Side-chain swaps in a minibinder against a sporulation protein A homolog

The target is the Stage 0 sporulation protein A homolog from Eubacteriales, possibly a single domain of it: MNIETNGGNNIIRILLIEDDNDLSMATAMAMGLEQRGYSVDAVYTGAAALETLEHERIDLILLDVMLPDIEGHELILQMRSDRVGYIGPIIFMSCLADSSNIVDAFRNGGNDYIVKPAKFEALVERIETNLAEQRQGKPMGKFWYKRFMIDHPKRVVYRAEDGIVKEKIPLSPTEYSLLKELTAHAGEVILYKQLYKRIWKLDDLGDVRTLMVHVSNLKRKLHLNGTDVISAIRGVGYLFQDL

The starting minibinder is: SIAAFIRELGPNANAVFGDPDSPDIPSAELEDERRRGGTITLLILVRLTRDRFILWRVTFYDDGRWRVRQLAEFRR

Structure prediction before any mutation:
């Protein structure tokens, strides 16, 4: 049973794209996901998927590789296109387990791959992982904030307001990576060590003060009209808030 | 067919979110079917154990969409 909330976007909406060859199992999967608090919309064809994405917010897509009207990779290209603009995770589901199909799914813009039949808990874990990675800076499209827009495919940031792109904000590769991680955890404090580890990996022999210099430079470049979107929480870490 | 869909749904629902330790055989029963325009709405009672039931609404739209919604969960 879903609990009504006051928070607006806290119900995760999943689009299930699967033809009707195994409708009973697809229905059971949708039922299981509904019991976990997800809202599931399902479609039989790529065309219905594109129509849904043009008109409704969808937070994650479960895509069966085999659709009657369009190849999965072509569908992904259309979903990612400027016209449709879907930027969330896509998890492929297929009975085909060979390495070429798995590689093709990732090469064509998928975020994850599940071989059917899979245990339902494994599916739920993949969904949770992909939603968390979306928040942790593995975004695949353009993300709009109150005062800037991040073009992740091009790794470029622009000042932007009310949906209107303005001048480019020149970031170093390290500053871009920091912004990507911080915005993936908007509203959450990220510890100094955790942020350093994600940017420079586990083999760090260096100094966390290097992190502080890069964050300071990033903060200055994002500053506008007395507003800082990145705050230092003394002794703890950093916080991004879309202000 | 709807009969085949319902017959397979109990076992499939149990495989997805059921109780593998239960000795009961899971089942699904169609409680109501409505057709309005091109939309088909099914009320389906899914039994997972001898005393655990979930009532579902499954809707098929004429534009190729479908969705499910849990209406109630109860014990008898």

Every structure and binding outcome here is computed rather than measured.

The binder's helical Glu8 makes a backbone hydrogen bond to target Ser24 and lies near target Asp22, while its Gln70, on a strand, grazes target Gln35. Do E8K and Q70L together help or hurt?

They help predicted binding, and this becomes the working design. Lys8 keeps the hydrogen bond, and Leu70 brushes target Glu34 and Gln35. Removing a negative charge near Asp22 may contribute, but this round cannot separate the swaps.

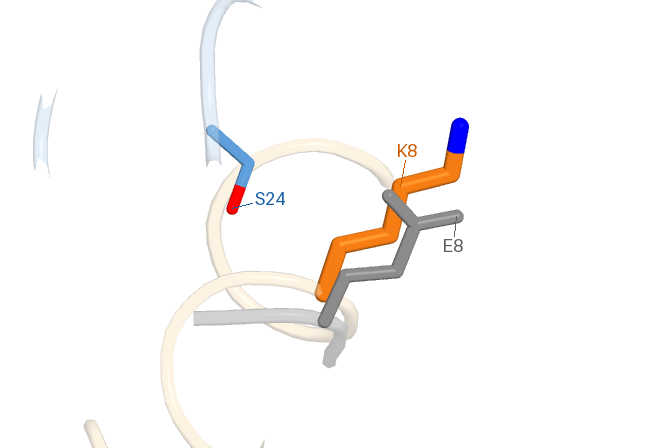
E8K beside target Ser24, with the old side chain gray, the new one orange and target residues blue. Only one of the repeated predictions is pictured each time, with dashes for its possible hydrogen bonds; the text counts only contacts that most of the models share.

The binder's helical Leu9 rests against target Thr27, Ala28 and Met31, with a backbone hydrogen bond to Ser24. How should L9E rank against the working design?

Far below it in predicted binding. No reliable pose emerges, probably because a charged group is costly on this largely nonpolar patch.

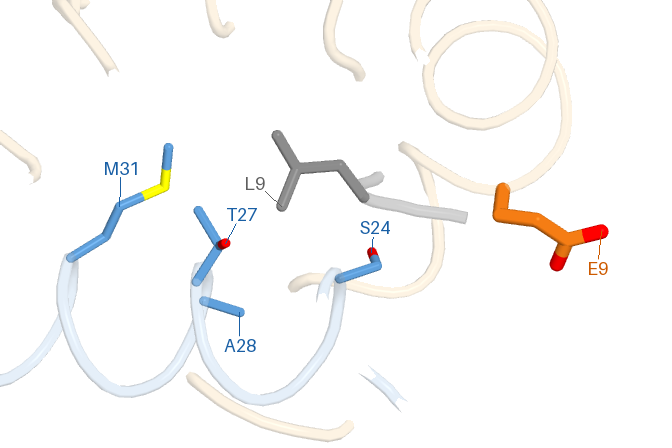
L9E overlaid on the earlier pose, with target Ser24, Thr27, Ala28 and Met31.

On a binder strand, Trp56 lies against target Met31 and Glu34. Would W56Y disrupt binding?

No, it enhances predicted binding and joins the working design. Tyr56 still touches Met31 and adds a hydrogen bond to its backbone. Binder Ile44 and Val46 now reach Met31, and binder Val58 meets target Thr27, suggesting that the smaller ring allows a closer fit.

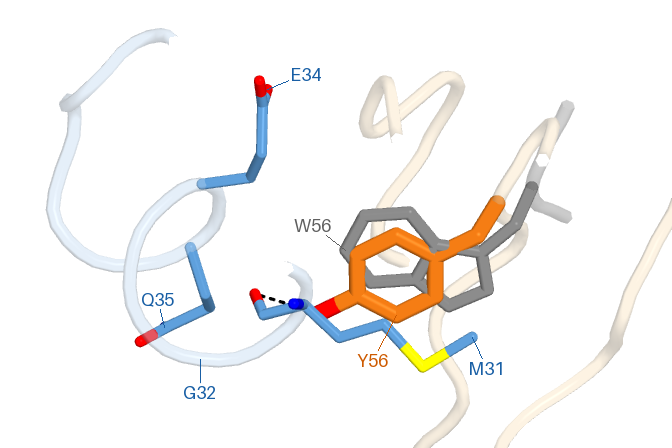
W56Y with target Met31, Gly32, Glu34 and Gln35.

Gly18, in a binder loop, has no consistent contact with the target. Would skipping G18P mean missing a better binder?

No, predicted binding declines sharply. Pro18 makes no lasting contact either, and binder Asn12 stops packing against target Ser24. Proline may restrict a loop that positions the helix.

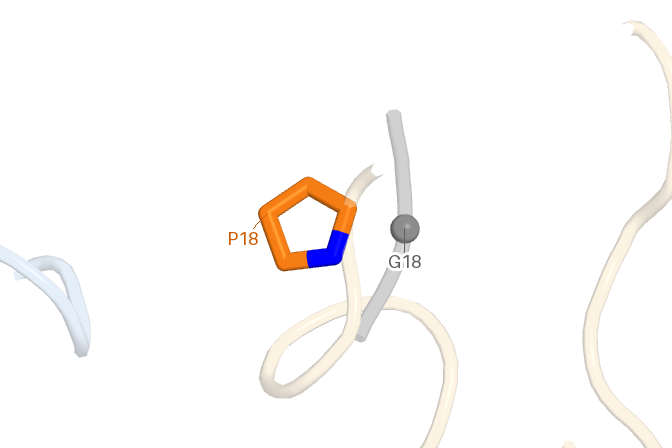
G18P, with no target residue close enough to draw.

The binder's Lys8 makes a backbone hydrogen bond to target Ser24. Does reverting it with K8E help or hurt?

It hurts predicted binding greatly. Glu8 only skims Ser24. This isolated swap supports lysine here, plausibly because glutamate is repelled by target Asp22.

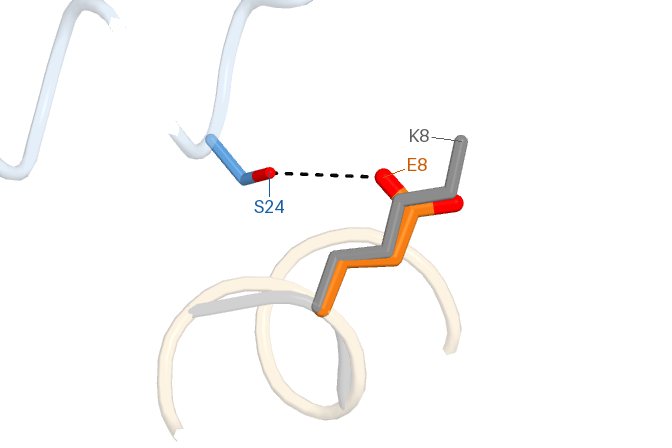
K8E beside target Ser24.

Asn12, on the binder's helix, hydrogen-bonds to target Ser24 and nestles against it and Met25. Where should N12E rank?

Far below the working design in predicted binding, with no dependable pose. A longer, charged side chain probably cannot replace this close polar contact.

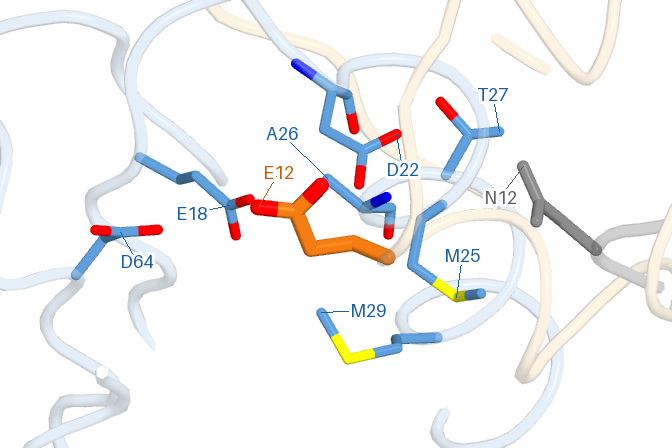
N12E overlaid on the earlier pose, with target residues including Glu18, Asp22, Met25 and Asp64.

N12D keeps the size of that same asparagine beside target Ser24 and Met25. Would it disrupt binding?

Yes, severely, the prediction says, and again the pose is uncertain. Length alone therefore seems an unlikely explanation. Both acids add negative charge and remove the amide's hydrogen-bond donor, and either change could matter.

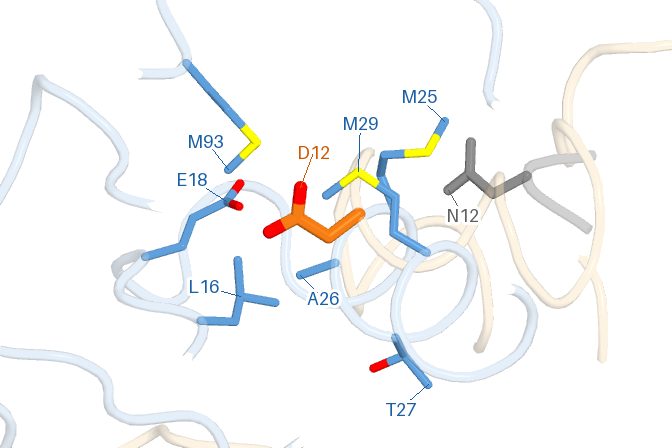
N12D overlaid on the earlier pose, with target residues including Glu18, Met25, Ala26 and Thr27.

The binder's helical Phe17 covers target Met31, Gly32 and Gln35. Would leaving out F17S forfeit a better binder?

No, predicted binding falls steeply. Ser17 touches target Phe120 instead, and binder Lys8 loses its bond to target Ser24. Binder Val16 gains contact with target Met29, and binder Arg67 pairs with target Glu56, but these apparently cannot replace the ring's broad nonpolar surface.

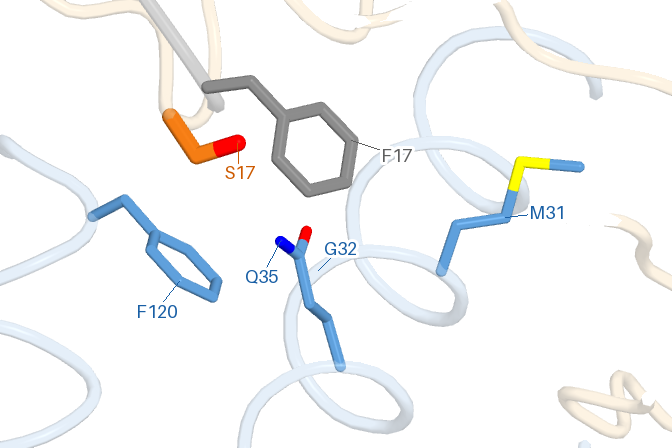
F17S with target Met31, Gly32, Gln35 and Phe120.

In the working design, Leu70 sits against target Glu34 and Gln35, with a backbone hydrogen bond to Glu34. Does L70F help or hurt?

It hurts predicted binding. Phe70 keeps those contacts, but binder Lys8 and Leu9 lose their backbone bonds to target Ser24. The bulkier ring may shift how the binder sits.

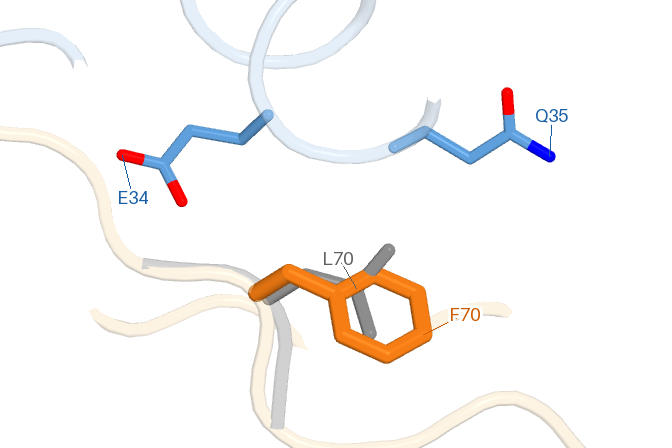
L70F with target Glu34 and Gln35.

Farther along that binder strand, Glu73 only brushes target Gln35. How should E73D rank?

Far below the working design in predicted binding. Asp73 has no consistent target contact, and binder Lys8 and Leu9 lose their bonds to target Ser24. So faint an original contact hardly explains a drop this large.

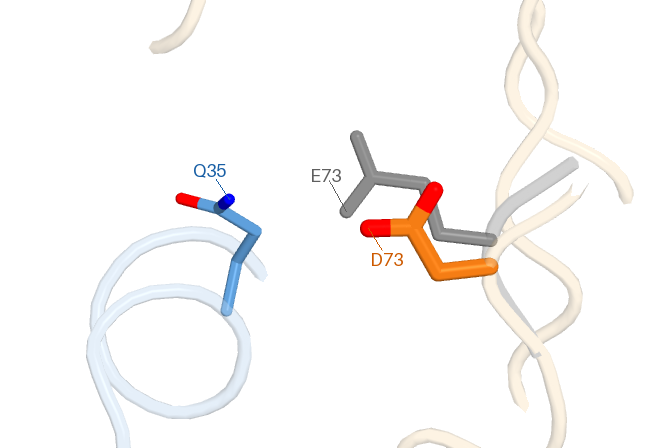
E73D near target Gln35.

L9Q puts a neutral amide where the binder's Leu9 meets target Thr27, Ala28 and Met31. Would it disrupt binding?

Yes, predicted binding is badly disrupted, and no convincing pose is found. Since glutamine fares poorly as glutamate does, the likely problem is lost hydrophobic packing rather than charge alone.

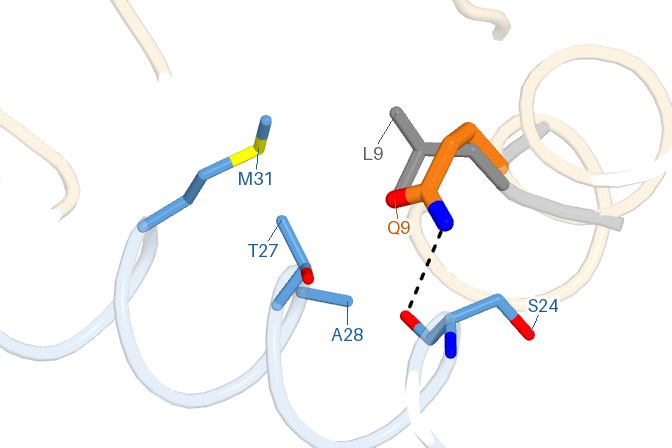
L9Q with target Ser24, Thr27, Ala28 and Met31.

The binder's Lys8 bonds through the backbone to target Ser24, while its loop residue Asp63 has no regular target contact. Would passing over K8E combined with D63N mean missing a better binder?

No, predicted binding declines. Glu8 retains the bond, and Asn63 forms no stable contact. The loss is milder than with K8E alone, perhaps because D63N offsets the added negative charge.

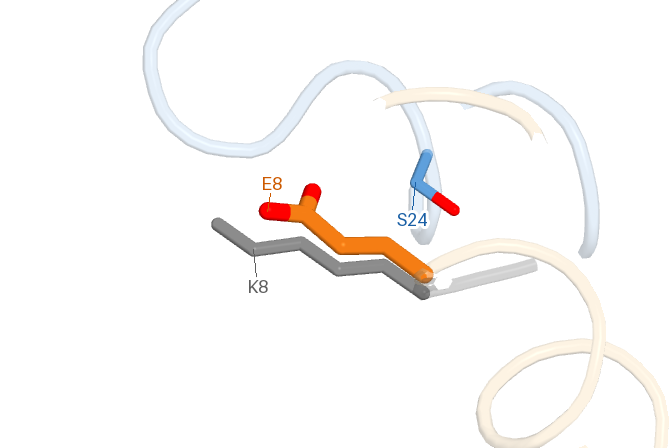
K8E, from the paired swaps, beside target Ser24.

L70Y places tyrosine where the binder's Leu70 touches target Glu34 and Gln35. Does it help or hurt?

It hurts predicted binding greatly. As with phenylalanine, local contacts survive while binder Lys8 and Leu9 lose their bonds to target Ser24. Aromatic bulk seems unsuitable here, though the contacts do not explain why tyrosine fares worse.

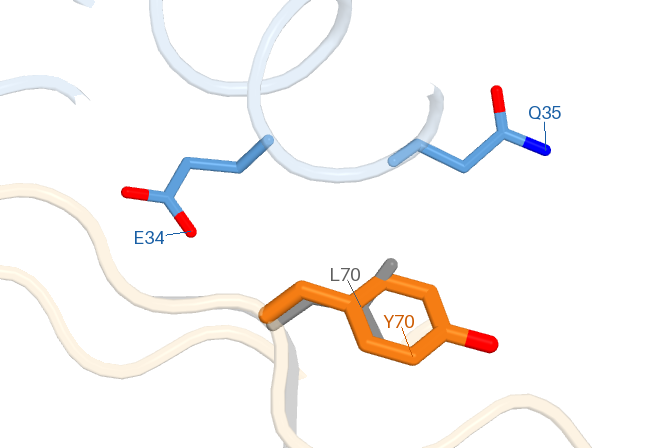
L70Y with target Glu34 and Gln35.

The binder's Leu9 lies against target Thr27, Ala28 and Met31, and its strand residue Val68 against target Ala30, Met31 and Glu34. How should L9A with V68E rank?

Far below the working design in predicted binding, without a trustworthy pose. Alanine probably leaves a gap, and glutamate brings like charge toward Glu34, but neither swap can be blamed alone.

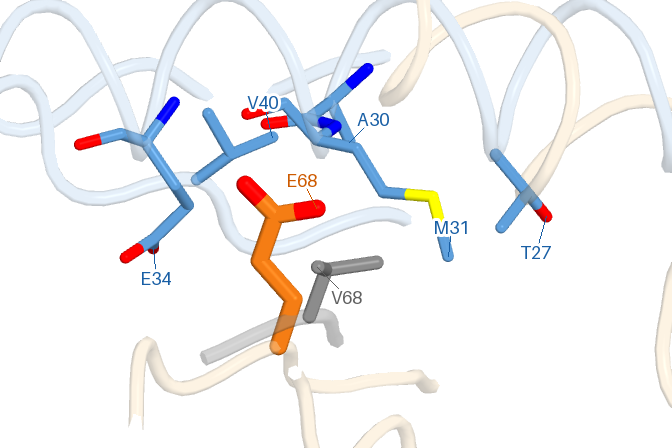
V68E overlaid on the earlier pose, with target Thr27, Ala30, Met31, Glu34 and Val40.

Asp51, in a binder loop, makes no sustained contact with the target. Would D51T disrupt binding?

No, it greatly enhances predicted binding and enters the working design. Thr51 also has no steady contact, and binder Val58 no longer meets target Thr27. The contacts do not explain the gain, which might reflect loop shape or reduced negative charge.

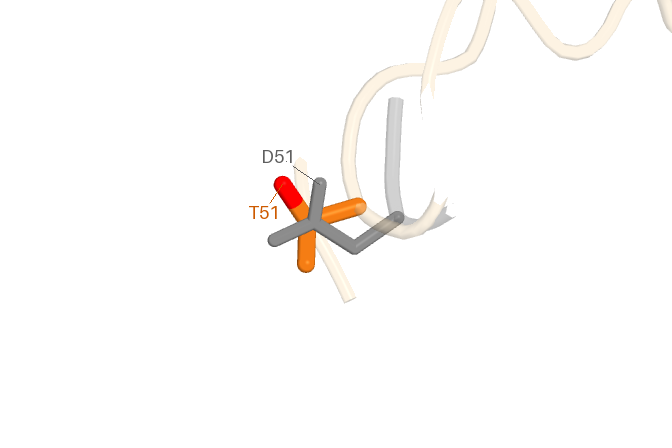
D51T, with no target residue close enough to draw.

The best design overall carries E8K, W56Y, D51T and Q70L, and its predicted binding is far better than the start's, with a confidently modelled interface: SIAAFIRKLGPNANAVFGDPDSPDIPSAELEDERRRGGTITLLILVRLTRTRFILYRVTFYDDGRWRVRLLAEFRR

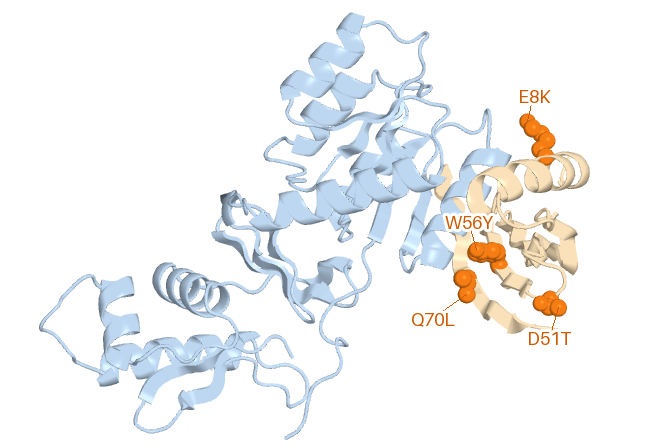
The final complex, with the target pale blue, the binder pale orange and side chains that differ from the start as orange spheres.

The predictions favor hydrophobic cover for the target helix around Thr27, Ala28 and Met31, supplied by binder Leu9 and Phe17, with Tyr56 adding a hydrogen bond to Met31's backbone. Near target Ser24, they favor the neutral amide of binder Asn12 and lysine at position 8. Binder position 70 prefers leucine to the aromatics tried, and Gly18, Thr51 and Glu73 are worth keeping despite little or no contact.

The modelled interface also rests on binder residues never swapped alone. Phe5, Trp66 and Val68 provide nonpolar packing, Gly64 and Trp66 pair through the backbone with target Tyr44 and Ala42, and Arg67 and Arg69 form salt bridges with target Asp41, with Arg69 also reaching Glu34. The predictions argue against acids at binder positions 8, 9 and 12, polar replacements for Leu9 or Phe17, and proline at position 18.